Substitutions in a minibinder against a bacterial nucleotidyl transferase domain

The target is a bacterial polymerase nucleotidyl transferase domain-containing protein, or one domain of it: MAQVDNAVLDKVQTFIRRLKKSGISVESAYLFGSYATNQSGKWSDIDVAIVSPDFSDDRLDDRIRLMKLSTEVDSRIEPVPFHSRDFIDADPLVGEIKKHGISLLI

The starting binder, the first reference, is: PPSLRARIREHLRGFNPGGRLDRILAAIDRVMAEDPEIARELEDIVDRMLAAARRGDMEAAEALLPEAEDPLAAHFVRRILRFLDEKAAQ

Structure prediction before any mutation:
Amino acid sequence: MAQVDNAVLDKVQTFIRRLKKSGISVESAYLFGSYATNQSGKWSDIDVAIVSPDFSDDRLDDRIRLMKLSTEVDSRIEPVPFHSRDFIDADPLVGEIKKHGISLLI
Amino acid sequence: PPSLRARIREHLRGFNPGGRLDRILAAIDRVMAEDPEIARELEDIVDRMLAAARRGDMEAAEALLPEAEDPLAAHFVRRILRFLDEKAAQ
């Protein structure tokens, strides 16, 4: 559990705080991918799932909105938006996040 | 002349793990259409990065990353560099 660098966690929490300040209700958030499994390499992204009822039907637009905020904090952060209704086990990525991800304090 | 998306896709032909390349290219296209300054930055840097990758000079490709001044442009350049590095490792 304590395998994640505190500096990385601080950056991710800063991103979440700014996201909330921008008016998005964060229902849950997860660190996933290589940083959550201690498999990060030189070019690895800090994958952060954001679950919110405030996201739209335009997932690409939601992703770009998140990228604009995350790049102000740390350009390694790769945000992945999930509308609450879409954060379901039928999605293979959601299965990976629930199985191997680290739930973040919101 | 082919779009930046088409040039990237041609270089990375057959390498689209989990649809990740398609997703980042869609974001790049949307942002380039909306922000000419980012578009200019990406066209310049990525073309030079692809040229370095074609000659196998990944060190030269990596050296281009700091030239991205806009934070969102830097994010996209970093993501493209990762795909180039992953493909070169195969």

All structures and changes in binding described here are computed predictions, not measurements.

Binder E62 forms a salt bridge with target K42, binder R82 forms one with target D45, and both rest on target W43. What follows from E to R at position 62 and R to E at position 82? Predicted affinity decreases sharply. Both bridges disappear, and binder R62 only grazes target W43. The reversed charges probably clash with their former partners.

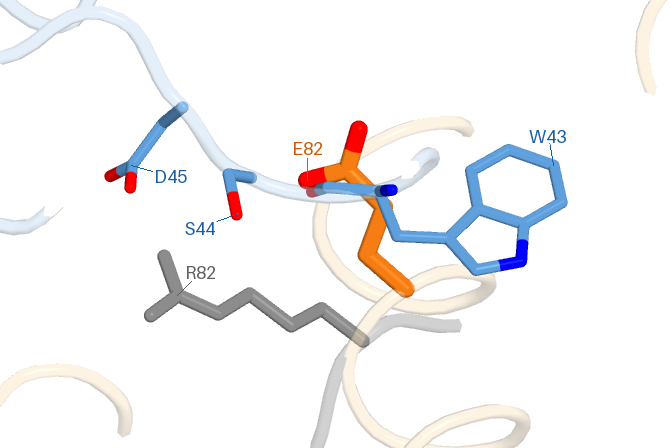
R to E at binder position 82 beside target W43, S44 and D45, with the old side chain gray, the new orange and the target blue. Dashes in these pictures mark polar contacts in a single prediction; only those that persist from model to model count as bonds in the text.

Binder R23 lies near the like-charged target R63, while binder R78 bridges to target D45 and hydrogen-bonds to the target backbone at W43 and S44. How do R to Y at position 23 and R to L at position 78 fare? Predicted affinity is lower. The tyrosine hydrogen-bonds to target R63, but the leucine keeps only packing, against target W43 and R76. Losing the arginine's polar contacts likely outweighs any gain.

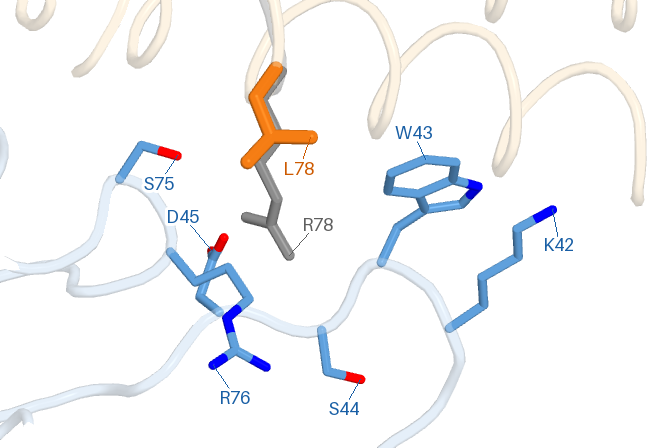
R to L at binder position 78, near target W43, S44, D45 and R76.

Binder R30 pairs with target D58 and lies against target L60 and I64, while binder R78 holds the target's W43 loop. What about R to I at position 30 with R to Y at position 78? The predicted effect is strongly negative. The binder cannot be placed reliably, so its new contacts are unknown. Removing salt bridges from two separate patches may be responsible.

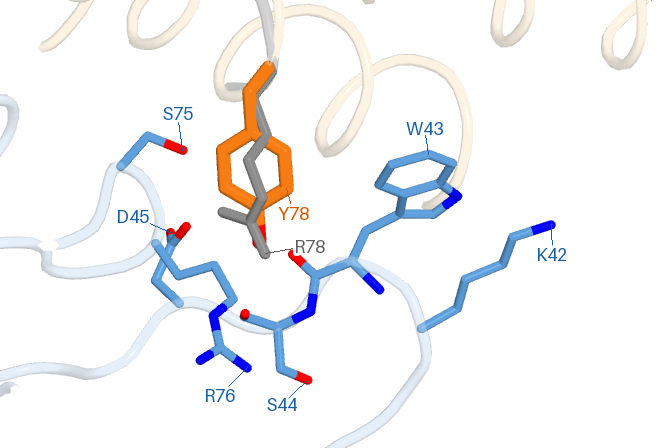
R to Y at binder position 78, overlaid on the reference pose near target W43, D45 and R76.

Binder H75 hydrogen-bonds to target E78 and the backbone of target S75, one helical turn from the loop-binding R78. What do H to S at position 75 and R to Y at position 78 do? They are predicted to diminish binding greatly. The serine touches only target T71, and the tyrosine lies against target W43, S75 and R76. This packing apparently cannot replace the lost polar bonds.

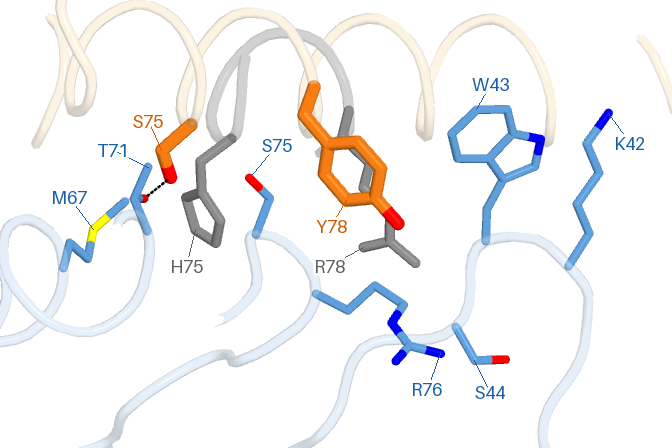
H to S at binder position 75 and R to Y at position 78, with target W43, T71, S75 and R76.

Binder V31 contacts target I64, and binder P71 contacts target T71. What comes of V to W at position 31 and P to N at position 71? Predicted affinity is much lower. The asparagine still meets target T71, while the tryptophan scarcely engages target I64. Its bulk may fit poorly, but contacts also form elsewhere, leaving the large drop mostly unexplained.

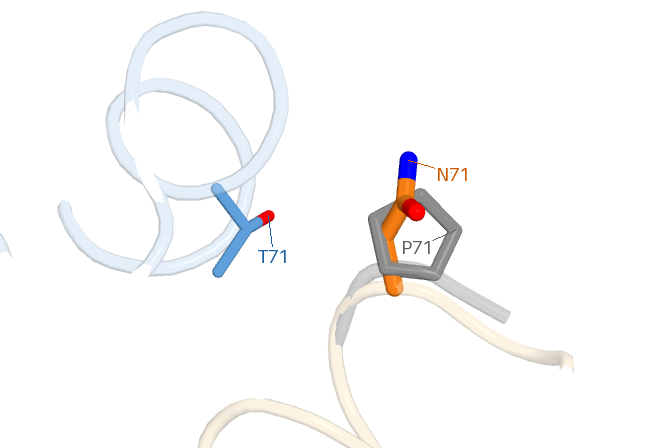
P to N at binder position 71, beside target T71.

Binder R30 bridges to target D58, and binder R79 to target D45 and E78. How does binding respond to R to L at position 30 and R to H at position 79? The pair is computed to be unfavorable. The leucine still covers target L60 and I64, and the histidine hydrogen-bonds to target E78. The missing salt bridges suggest that these acidic patches prefer positive partners.

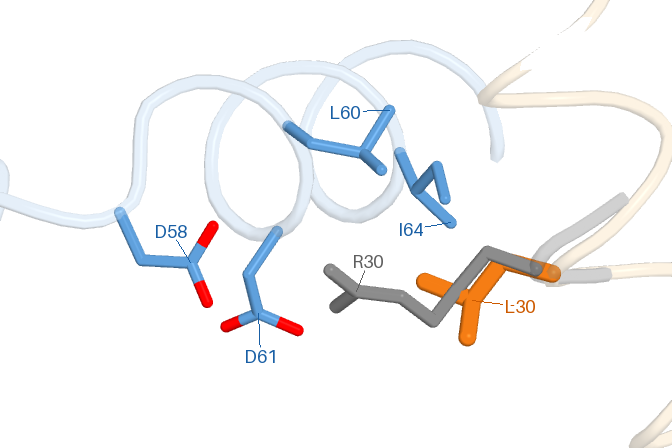
R to L at binder position 30, among target D58, L60, D61 and I64.

Binder L72 sits against target M67 and K68, and binder L81 against target W43. What happens with L to V at position 72 and L to I at position 81? Predicted affinity increases, and this design becomes the reference. The valine retains target M67 and the isoleucine target W43, while binder R78 and R79 gain bonds to the target backbone and binder H75 loses one. The branched side chains may subtly reseat their helix, though neither substitution is tested alone.

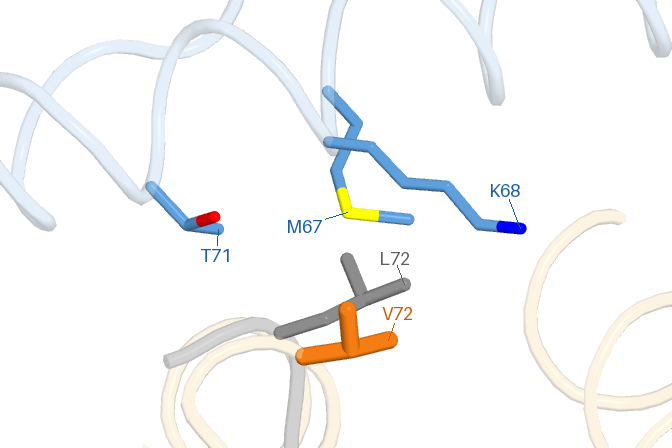
L to V at binder position 72, with target M67, K68 and T71.

Binder H75 now touches target M67, T71 and E78, and binder R78 bonds to the target backbone at K42 and S44. What results from H to W at position 75 with R to Q at position 78? Predicted affinity decreases steeply. The tryptophan bonds to the backbone of target S75 and I77, while the glutamine bonds to target S75 but releases K42 and S44. Given the earlier trials, the arginine's removal is the likelier cause.

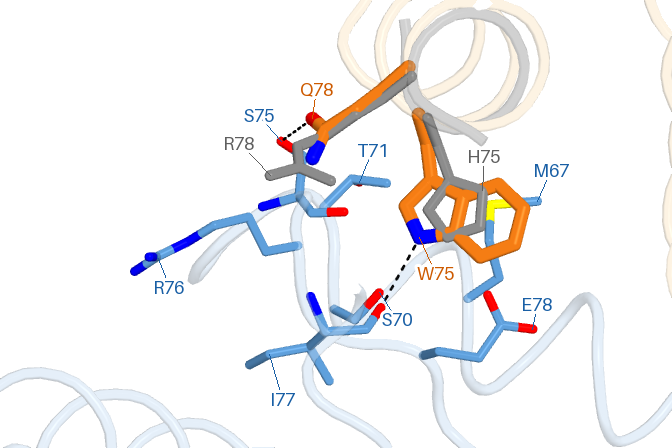
H to W at binder position 75 and R to Q at position 78, with target M67, S75, I77 and E78.

Binder R30 pairs with target D58, and binder D85 leans on target W43. What is the effect of R to E at position 30 and D to V at position 85? It is computed to be highly unfavorable. The valine stays on target W43, but the glutamate loses the bridge and hardly reaches target L60. Repulsion from target D58 and D61 is a plausible reason.

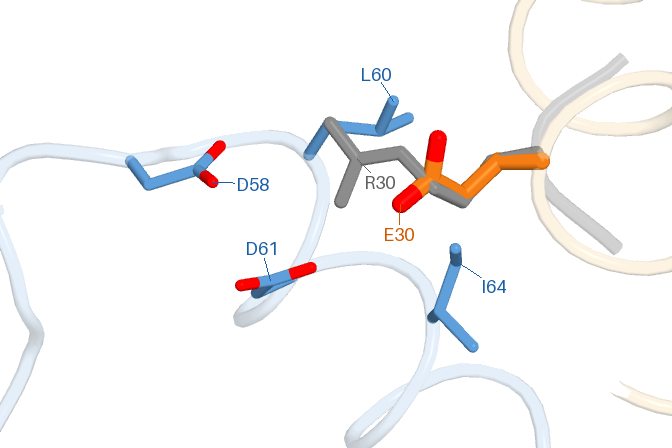
R to E at binder position 30, among target D58, L60, D61 and I64.

Binder I24 grazes target E78, while binder R79 bridges to target D45 and E78 and bonds to the target backbone from S75 to I77. What about I to A at position 24 and R to K at position 79? Predicted affinity is essentially unchanged, and the reference stays. The alanine has no lasting contact, and the lysine keeps only the E78 bridge. Gains elsewhere, including a bridge from binder E34 to target K68, may compensate.

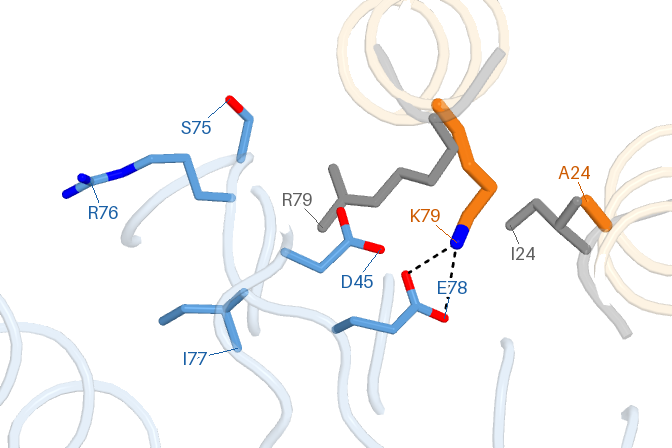
R to K at binder position 79 and I to A at position 24, with target D45, S75, I77 and E78.

Binder I24 is marginal to the interface, whereas binder H75 meets target M67, T71 and E78. How do I to L at position 24 and H to W at position 75 fare? They are predicted to boost binding, and both enter the reference. The leucine makes no stable contact. The tryptophan spreads across target M67, T71, S75 and E78, hydrogen-bonding to target S70 and the I77 backbone. Its broad ring probably supplies the gain, with binder R78 intact this time.

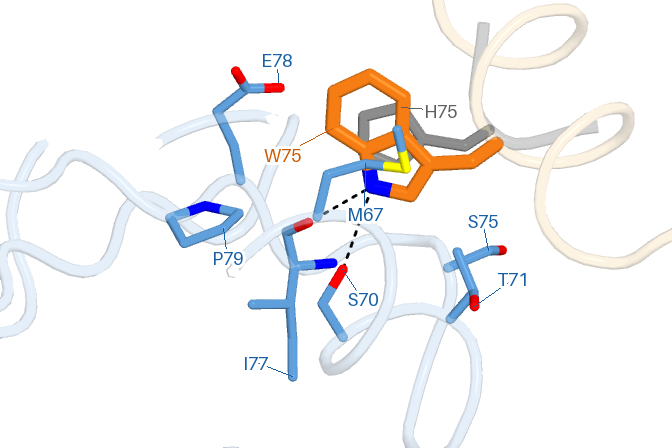
H to W at binder position 75, among target M67, S70, T71, I77 and E78.

Binder R23 faces the positive target R63, and binder A27 touches target I64. What follows from R to E at position 23 and A to W at position 27? Predicted affinity is far lower, even though the glutamate bridges to target R63. The tryptophan meets target L60 and R63 instead of I64, and binder A26 leaves target L60. The rigid ring may wedge the helices apart.

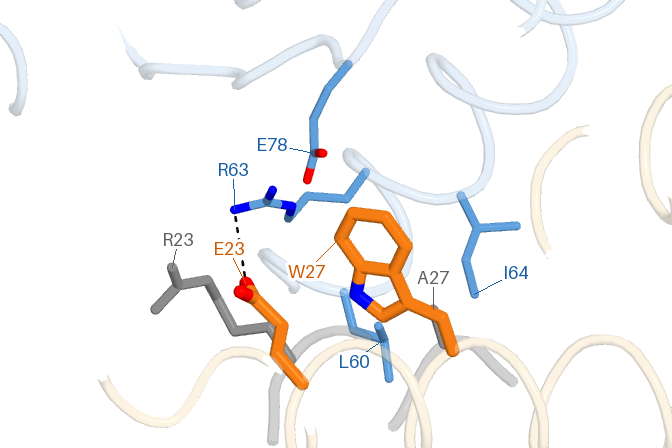
R to E at binder position 23 and A to W at position 27, with target L60, R63 and I64.

Binder V72 rests on target M67, and binder R79 engages target D45, E78 and the nearby backbone. What do V to A at position 72 and R to K at position 79 bring? The predicted effect is large and negative. The alanine nearly loses target M67, and the lysine keeps both bridges but no backbone bonds. Since lysine is tolerated in an earlier pairing, alanine may simply be too short.

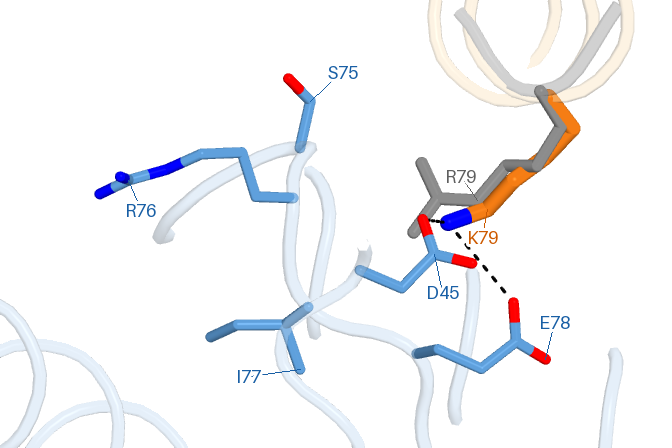
R to K at binder position 79, beside target D45, S75, R76, I77 and E78.

Binder E34 bridges to target K68, and binder R78 grips the target loop from K42 to D45. What happens with E to D at position 34 and R to V at position 78? Predicted affinity decreases greatly. The aspartate has no consistent partner, and the valine merely brushes target W43 and S75. Both probably lack reach, and valine's side chain cannot hydrogen-bond.

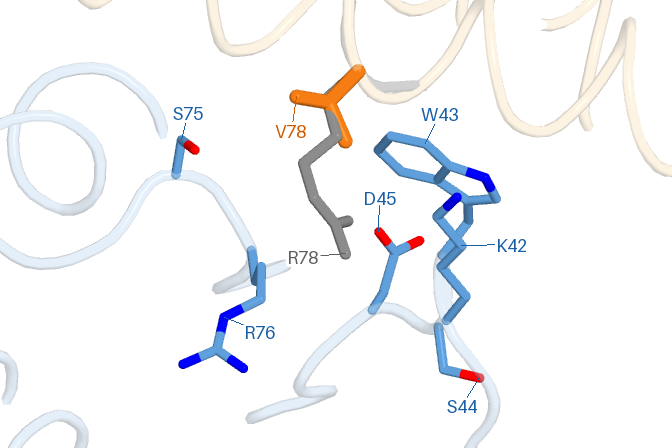
R to V at binder position 78, near target K42, W43, S44 and D45.

Binder A26 touches target L60, and binder A27 touches target I64. What comes of A to D at position 26 and A to M at position 27? Predicted affinity is higher, giving a new reference. The aspartate remains on target L60, while the methionine extends over target L60, R63, I64 and M67. Its flexible chain likely follows this largely nonpolar surface better than tryptophan does, though the aspartate may contribute too.

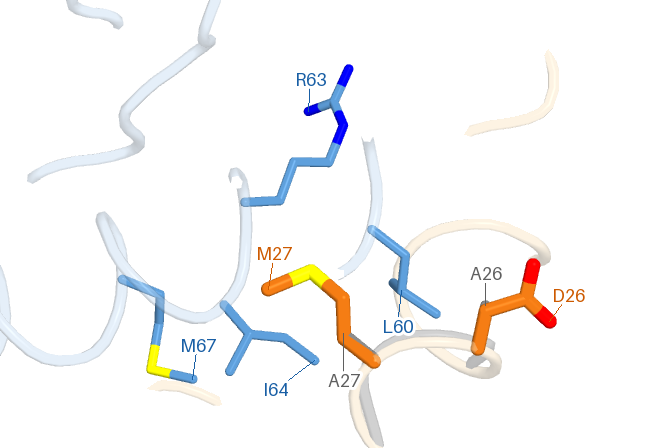
A to D at binder position 26 and A to M at position 27, with target L60, R63, I64 and M67.

Binder W75 covers target M67 and T71 and bonds to target S70 and I77, while binder I81 touches target W43. How does binding respond to W to I at position 75 and I to L at position 81? The change is computed to be strongly unfavorable. The leucine keeps target W43, but the isoleucine loses the hydrogen bonds and target E78. Nonpolar packing alone seems insufficient at position 75, although the leucine may share the cost.

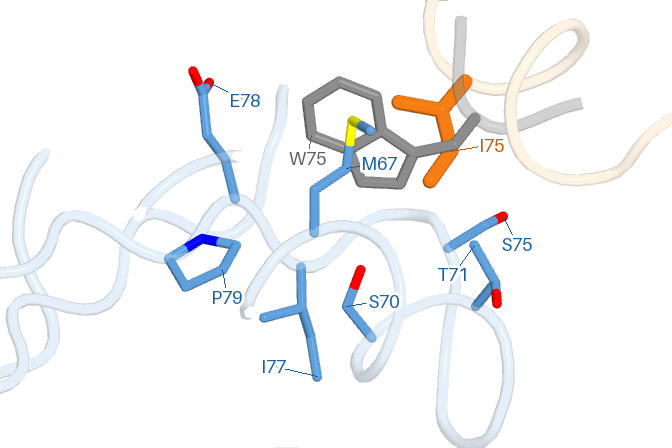
W to I at binder position 75, among target M67, S70, T71, I77 and E78.

The best design carries L24, D26, M27, V72, W75 and I81, and its predicted affinity is far higher than at the start, with a confidently modelled interface: PPSLRARIREHLRGFNPGGRLDRLLDMIDRVMAEDPEIARELEDIVDRMLAAARRGDMEAAEALLPEAEDPVAAWFVRRIIRFLDEKAAQ

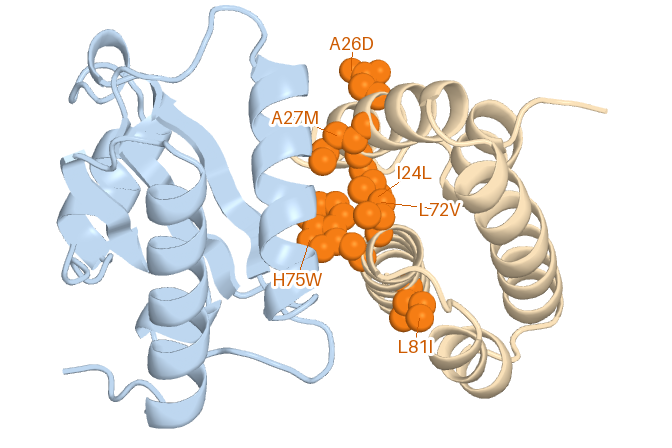
The final complex, with the target pale blue, the binder pale orange and side chains that differ from the start as orange spheres.

The predictions favor a binder that holds both the target's W43 loop and its helical face from L60 to T71. At the loop, they favor arginine at binder position 78 for backbone hydrogen bonds, positive charges at 79 and 82 for target D45 and E78, glutamate at 62 for target K42, and isoleucine at 81 against target W43. Along the helix, they favor flexible methionine at binder position 27, arginine at 30 for target D58 and D61, glutamate at 34 for target K68, valine at 72, and tryptophan at 75 to combine packing with hydrogen bonding.

Because substitutions come in pairs, these individual preferences are inferences. The predictions argue against replacing binder R78, reversing paired charges, placing bulky rings at binder position 27 or 31, and shortening side chains until they no longer reach their partners.